Interviewer: The target is an OmpR/PhoB-type domain-containing protein from Pseudoalteromonas: MNTVAANSSDNAMELNKGFIFYHGEDYILSENQEVVKLEPLASKALLYLIEHSERAVSVEELLVKVWGSKFKSMKVVNRCVCLARKALADDMRNPKFIKTIPKRGYKFVGHCMIKNHYLELTAH

The starting minibinder is: NEEDLSPKEREQLEIKRKILKHEGREGAEAMKLALKRGLVDREKVDKMGRAFDRASGFDAKLGNDEQFKEGMKEFRKLLRKVQEALEESEQ

Structure prediction before any mutation:
Amino acid sequence: MNTVAANSSDNAMELNKGFIFYHGEDYILSENQEVVKLEPLASKALLYLIEHSERAVSVEELLVKVWGSKFKSMKVVNRCVCLARKALADDMRNPKFIKTIPKRGYKFVGHCMIKNHYLELTAH
Amino acid sequence: NEEDLSPKEREQLEIKRKILKHEGREGAEAMKLALKRGLVDREKVDKMGRAFDRASGFDAKLGNDEQFKEGMKEFRKLLRKVQEALEESEQ
Repeated sequence: MNTVAANSSDNAMELNKGFIFYHGEDYILSENQEVVKLEPLASKALLYLIEHSERAVSVEELLVKVWGSKFKSMKVVNRCVCLARKALADDMRNPKFIKTIPKRGYKFVGHCMIKNHYLELTAH
Repeated sequence: NEEDLSPKEREQLEIKRKILKHEGREGAEAMKLALKRGLVDREKVDKMGRAFDRASGFDAKLGNDEQFKEGMKEFRKLLRKVQEALEESEQ
């Protein structure tokens, strides 16, 4: 069982068996092996949504946690979600990764598997 | 020659190097464990190694994006199979 806490390292995440998110370096390797660089804040927003995938995350929460200030425009959140969706070839009308929850915010609805370091499995 | 790269070309090269480092480490350790457990043979180890070498040729040939894509596609396919076998053996 993978937990959100285990995902705090510099490990990569496999999303829906086709994408690898290298959240420490802010890029995604697509299923077609295209390298997509994410802006740092879009990467941080995507990571936050993945880490809290059990619930919808409000725009205000994203502003506080990713931008450090709820006084930023909600448009910066929307743009970062748009960028993350584009990097994942996601469609907001039929989401595989990020779902818009009306009046509540955004929710990660994909499947995330933390890519474990096999060094831990081999005992060094 | 890396010193003649534009800033954009250098960024792409460095990103691919980091990807190869992450995936190469994961692949090497997964294959080591799978070999120890008898889940793969030498031929599969060599096949993954050749796929990784193909993907790594980009650094030496700069701009050969198709070689990176082809090698990485086969490497990731083999890695996924090995990881699935390891997971089944842990049940």

All structures and binding outcomes here are predictions from modeled complexes, not measurements.

Is the E29Q mutant a tighter or looser binder?

Designer: Predicted tighter, so it becomes the working design. In the binder's first helix, Glu29 rests against target Tyr118, whereas Gln29 meets Leu119. A neutral amide may suit this hydrophobic patch better than a charge.

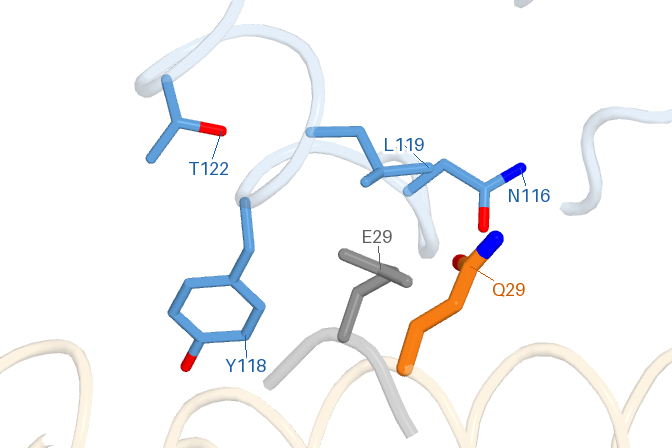
E29Q near target Tyr118 and Leu119, with the old side chain gray, the new orange and target residues blue. In every panel, a dashed line is a polar contact in that particular model; only those that persist from model to model count as bonds in the text.

Interviewer: Does Q83E+E84D strengthen, weaken or preserve binding?

Designer: Strengthens it, by this estimate, and both stay. In the third helix, Gln83's backbone hydrogen bond and packing with target Tyr118 give way to Glu83 grazing Lys115, while Asp84 loses Glu84's faint contacts. Charge attraction might help, but neither change is isolated.

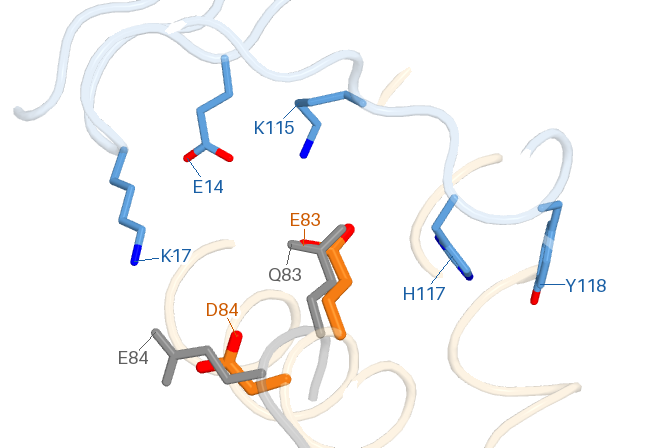
Q83E+E84D near target Lys17, Lys115 and Tyr118.

Interviewer: Would I15V+R76Q+L79I+L86K outcompete the working design?

Designer: No, it is predicted to lose badly, with no reliable pose. Binder Arg76 normally hydrogen-bonds to target Gln33 and the backbone of Gly18 and Ser30. Shorter, neutral glutamine may fail to span them, though the other changes could share the blame.

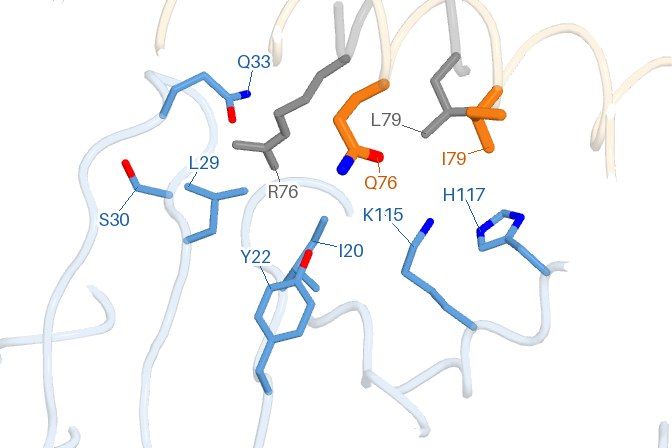
R76Q and L79I near target Ser30, Gln33 and Lys115.

Interviewer: Is K18H likely to be harmful?

Designer: Yes, likely harmful to binding, so it is dropped. Binder Lys18 forms a salt bridge with target Glu25, while the mostly uncharged histidine only leans on it. Binder Gln12 and Ile19 also lose contact with target Val35 and Tyr27, respectively.

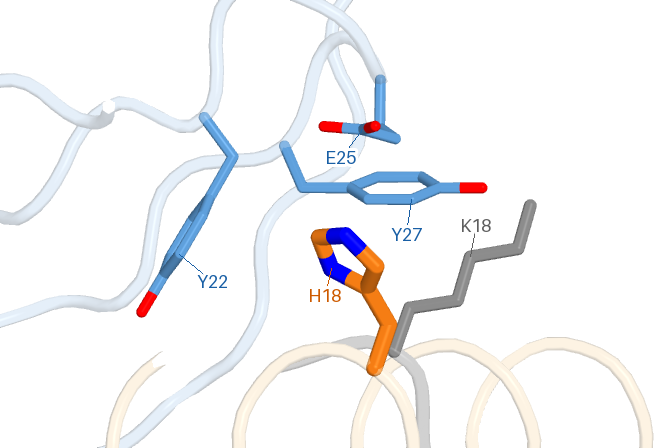
K18H near target Glu25 and Tyr27.

Interviewer: True or false: E26V would boost affinity.

Designer: True, predicted affinity rises, and it is kept. Both side chains merely brush target Lys115 and Asn116. Elsewhere, binder Arg80 gains packing with target Lys17 and Ile15 leaves target Lys37. These contacts offer no clear explanation.

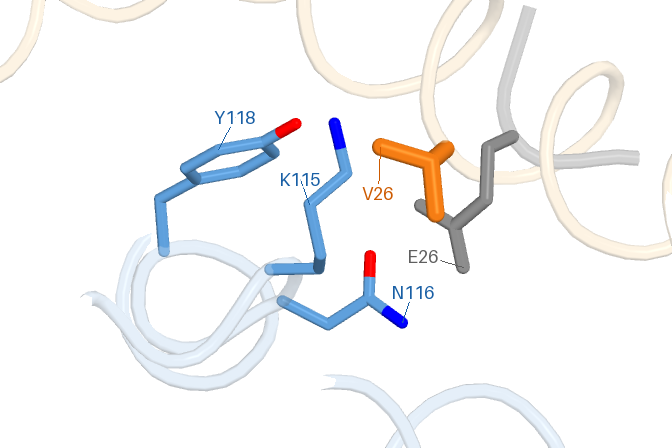
E26V near target Lys115 and Asn116.

Interviewer: Is Q29A tighter or looser?

Designer: Neither; predicted affinity is about level, so Gln29 stays. Alanine keeps target Leu119 and adds Tyr118 and Thr122. Perhaps shedding glutamate's charge matters more here than having an amide.

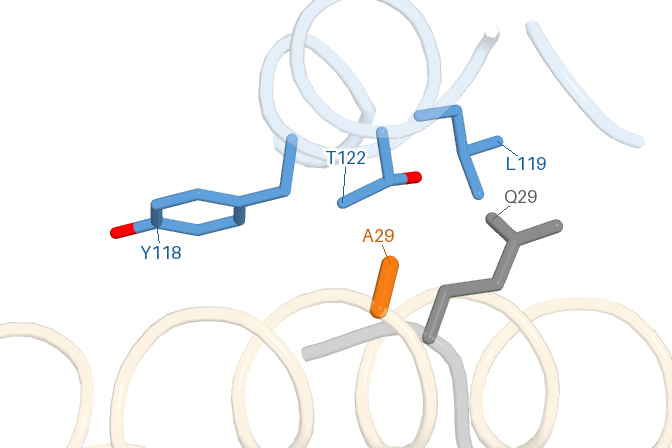
Q29A near target Tyr118, Leu119 and Thr122.

Interviewer: What is your estimate for E23L?

Designer: It strengthens predicted binding and joins the working design. Glu23 gives up a hydrogen bond to target Tyr22 and a salt bridge with Lys115. Leu23 instead nestles against target Ile20, and binder His22 takes over hydrogen bonding to Tyr22. Hydrophobic packing apparently repays the lost charge pair.

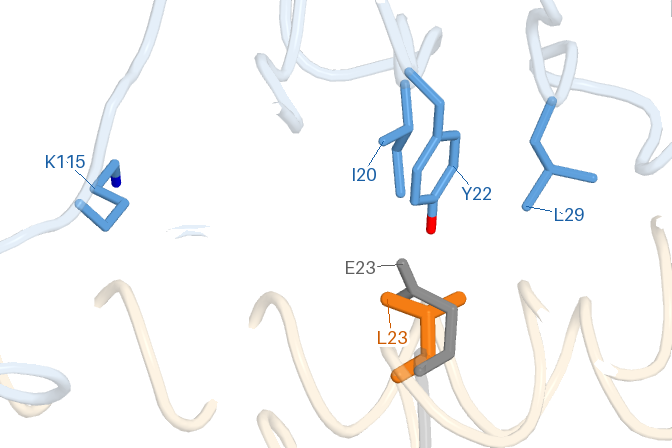
E23L near target Ile20, Tyr22 and Lys115.

Interviewer: Would I15S outcompete the working design?

Designer: Plausibly not; they look evenly matched in the model, and Ile15 stays. Serine still touches target Tyr27 but loses Val35, which binder Ile19 picks up. A bulky hydrophobic residue seems optional here.

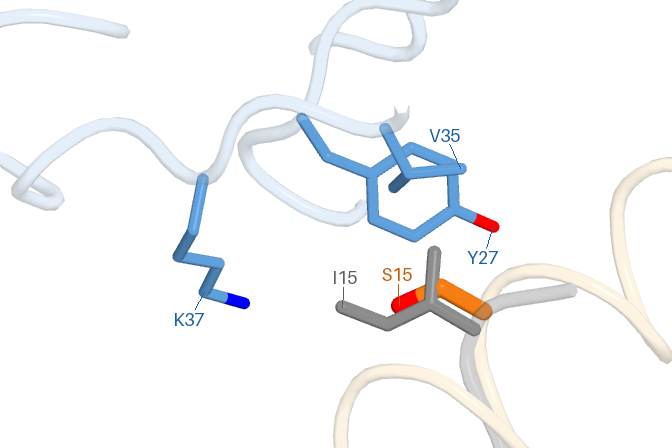
I15S near target Tyr27 and Val35.

Interviewer: Is K18P+E90D likely to be harmful?

Designer: Yes, likely very harmful, so neither is kept. Pro18 loses the salt bridge to target Glu25 and only skims Tyr27, while Asp90 loses a marginal contact with Leu121. Proline probably distorts the first helix, though it is not tested alone.

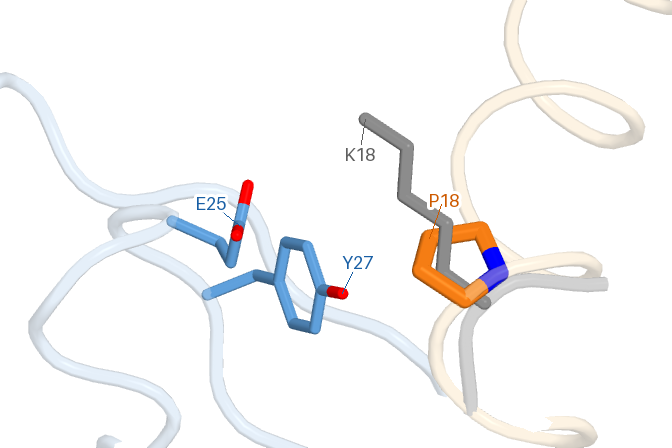
K18P near target Glu25 and Tyr27.

Interviewer: True or false: H22T+R25K+R76K+R80K would boost affinity.

Designer: False; predicted affinity falls sharply, and the set is discarded. The pose shifts, and Thr22 loses the hydrogen bond to target Tyr22. Lys25 and Lys80 lose salt bridges to target Asp10 and Glu14, and Lys76 keeps only the Gly18 hydrogen bond. Lysine may be unable to copy arginine's branched bonding, but no change can be singled out.

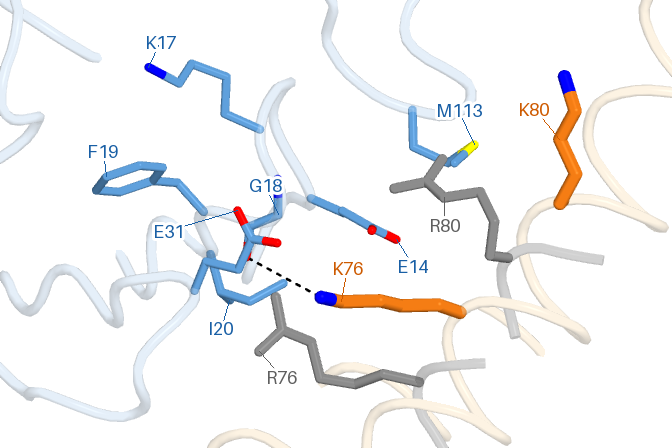
R76K and R80K near target Glu14, Gly18 and Met113.

Interviewer: Is I15S+K18H+K21R+F68W tighter or looser?

Designer: Predicted tighter, and all four carry forward. Ser15 gains a backbone hydrogen bond with target Tyr27. His18 trades its predecessor's salt bridge for packing against target Tyr22 and Glu25 and a hydrogen bond to Tyr27. Trp68 bonds to the target's Gln33 backbone, where Phe68 touched Leu29. Position 21 has no lasting contact either way. Since I15S alone is neutral and K18H alone unfavorable, the gain may come from the other changes or the combination.

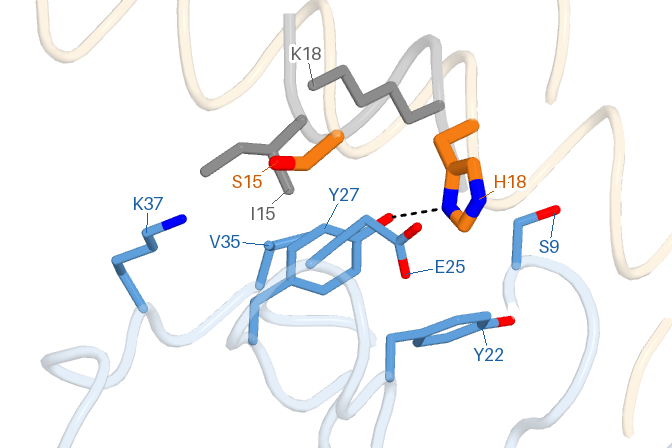
K18H and I15S near target Tyr22, Glu25 and Tyr27.

Interviewer: Does M72H strengthen, weaken or preserve binding?

Designer: Weakens it greatly, by this estimate, so Met72 stays. Methionine lies against target Gln33, whereas histidine yields no dependable pose. A rigid polar ring may fit poorly where a flexible chain sits.

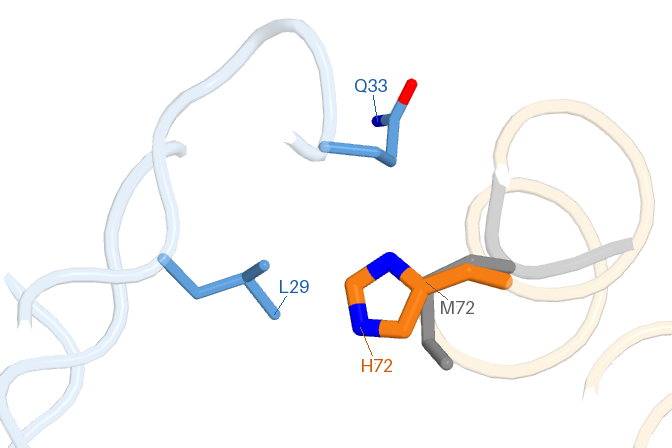
M72H near target Leu29 and Gln33.

Interviewer: Would L33F outcompete the working design?

Designer: No, it is predicted to lose heavily, with no trustworthy pose, and is dropped. Binder Leu33 has no stable target contact by now, so lost contacts cannot explain this. The larger ring might crowd the interface or the binder's own fold.

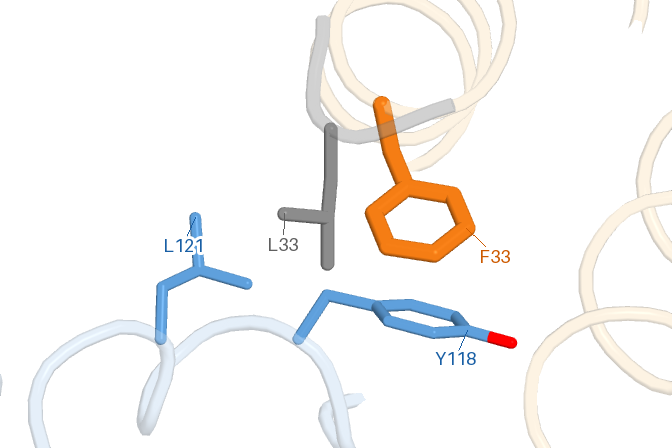
L33F, overlaid on the earlier design's pose, near target Tyr118 and Leu121.

Interviewer: Is H22E likely to be harmful?

Designer: Yes, likely harmful, so His22 remains. It hydrogen-bonds to target Tyr22 and Asn116 and packs against Tyr22 and Lys115, while glutamate only grazes Ser8 and Ser9. The site seems to favor a ring that can both pack and bond.

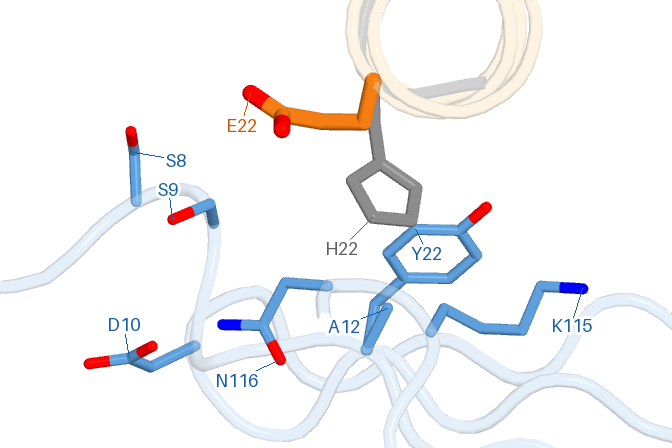
H22E near target Ser8, Ser9, Tyr22 and Asn116.

Interviewer: True or false: H18K would boost affinity.

Designer: False; predicted affinity stays about level, and His18 is retained. Lysine restores the salt bridge to target Glu25 but gives up histidine's contacts with Tyr22 and Tyr27. The two appear to balance in this background, so histidine probably does not drive the earlier combined gain.

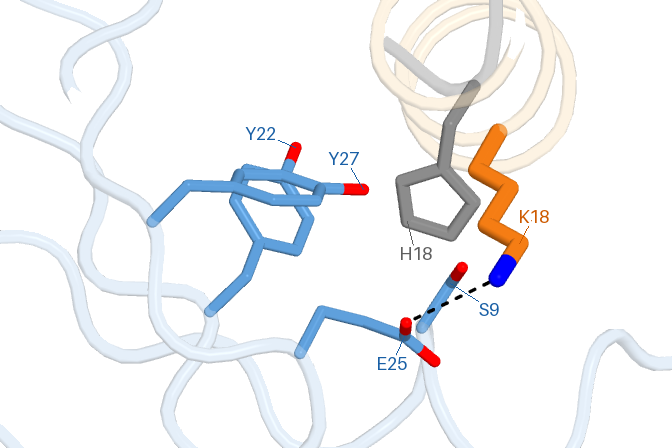
H18K near target Tyr22, Glu25 and Tyr27.

Interviewer: Is M72S tighter or looser?

Designer: Predicted looser, so it is not kept. Serine hydrogen-bonds to target Gln33, but methionine's packing disappears, as do binder Arg76's packing there and Leu23's against target Ile20. Taken with M72H, this suggests a need for flexible, nonpolar bulk.

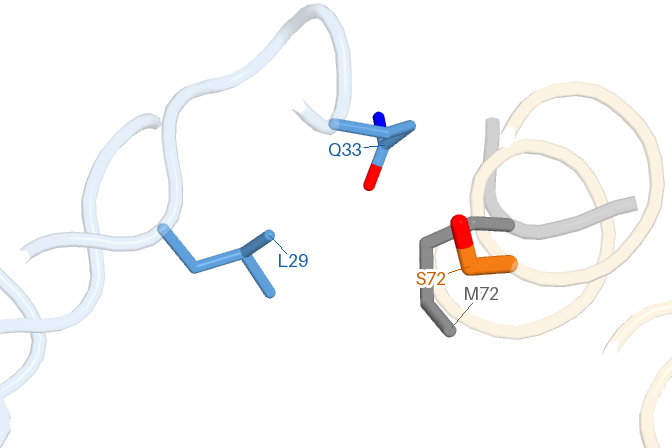
M72S near target Leu29 and Gln33.

Interviewer: Which design comes out best?

Designer: The one carrying I15S+K18H+K21R+E23L+E26V+E29Q+F68W+Q83E+E84D, predicted to bind far better than the start, with a confidently modeled interface: NEEDLSPKEREQLESKRHILRHLGRVGAQAMKLALKRGLVDREKVDKMGRAFDRASGFDAKLGNDEQWKEGMKEFRKLLRKVEDALEESEQ

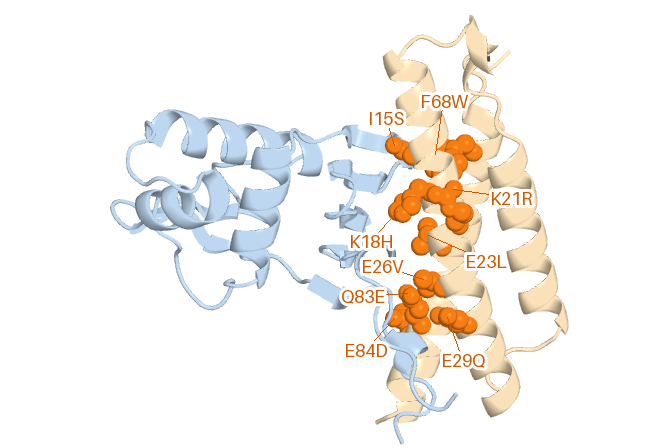
The final complex, with the target pale blue, the binder pale orange and changed side chains as orange spheres.

Interviewer: What does this target want from a binder?

Designer: In the binder's first helix, the predictions favor hydrophobic Ile19 and Leu23 against the target's Ile20, Tyr22, Tyr27 and Leu29, with His22 bonding to Tyr22 and Asn116. Position 29 does best uncharged beside target Leu119. Position 15 tolerates serine or isoleucine, and position 18 takes histidine or lysine in the final background.

In the third helix, they favor Met72 against target Gln33, and Arg76 reaching that residue and the Gly18 and Ser30 backbone. Trp68 also bonds to the Gln33 backbone, while binder Arg25, Lys69, Arg80 and Glu83 pair with target Asp10, Glu34, Glu14 and Lys115, respectively, though their individual worth is untested.

They disfavor glutamate at binder position 22, phenylalanine at 33, and histidine or serine at 72. Proline at 18 and replacing the interface arginines also look risky, although that evidence comes only from combined changes.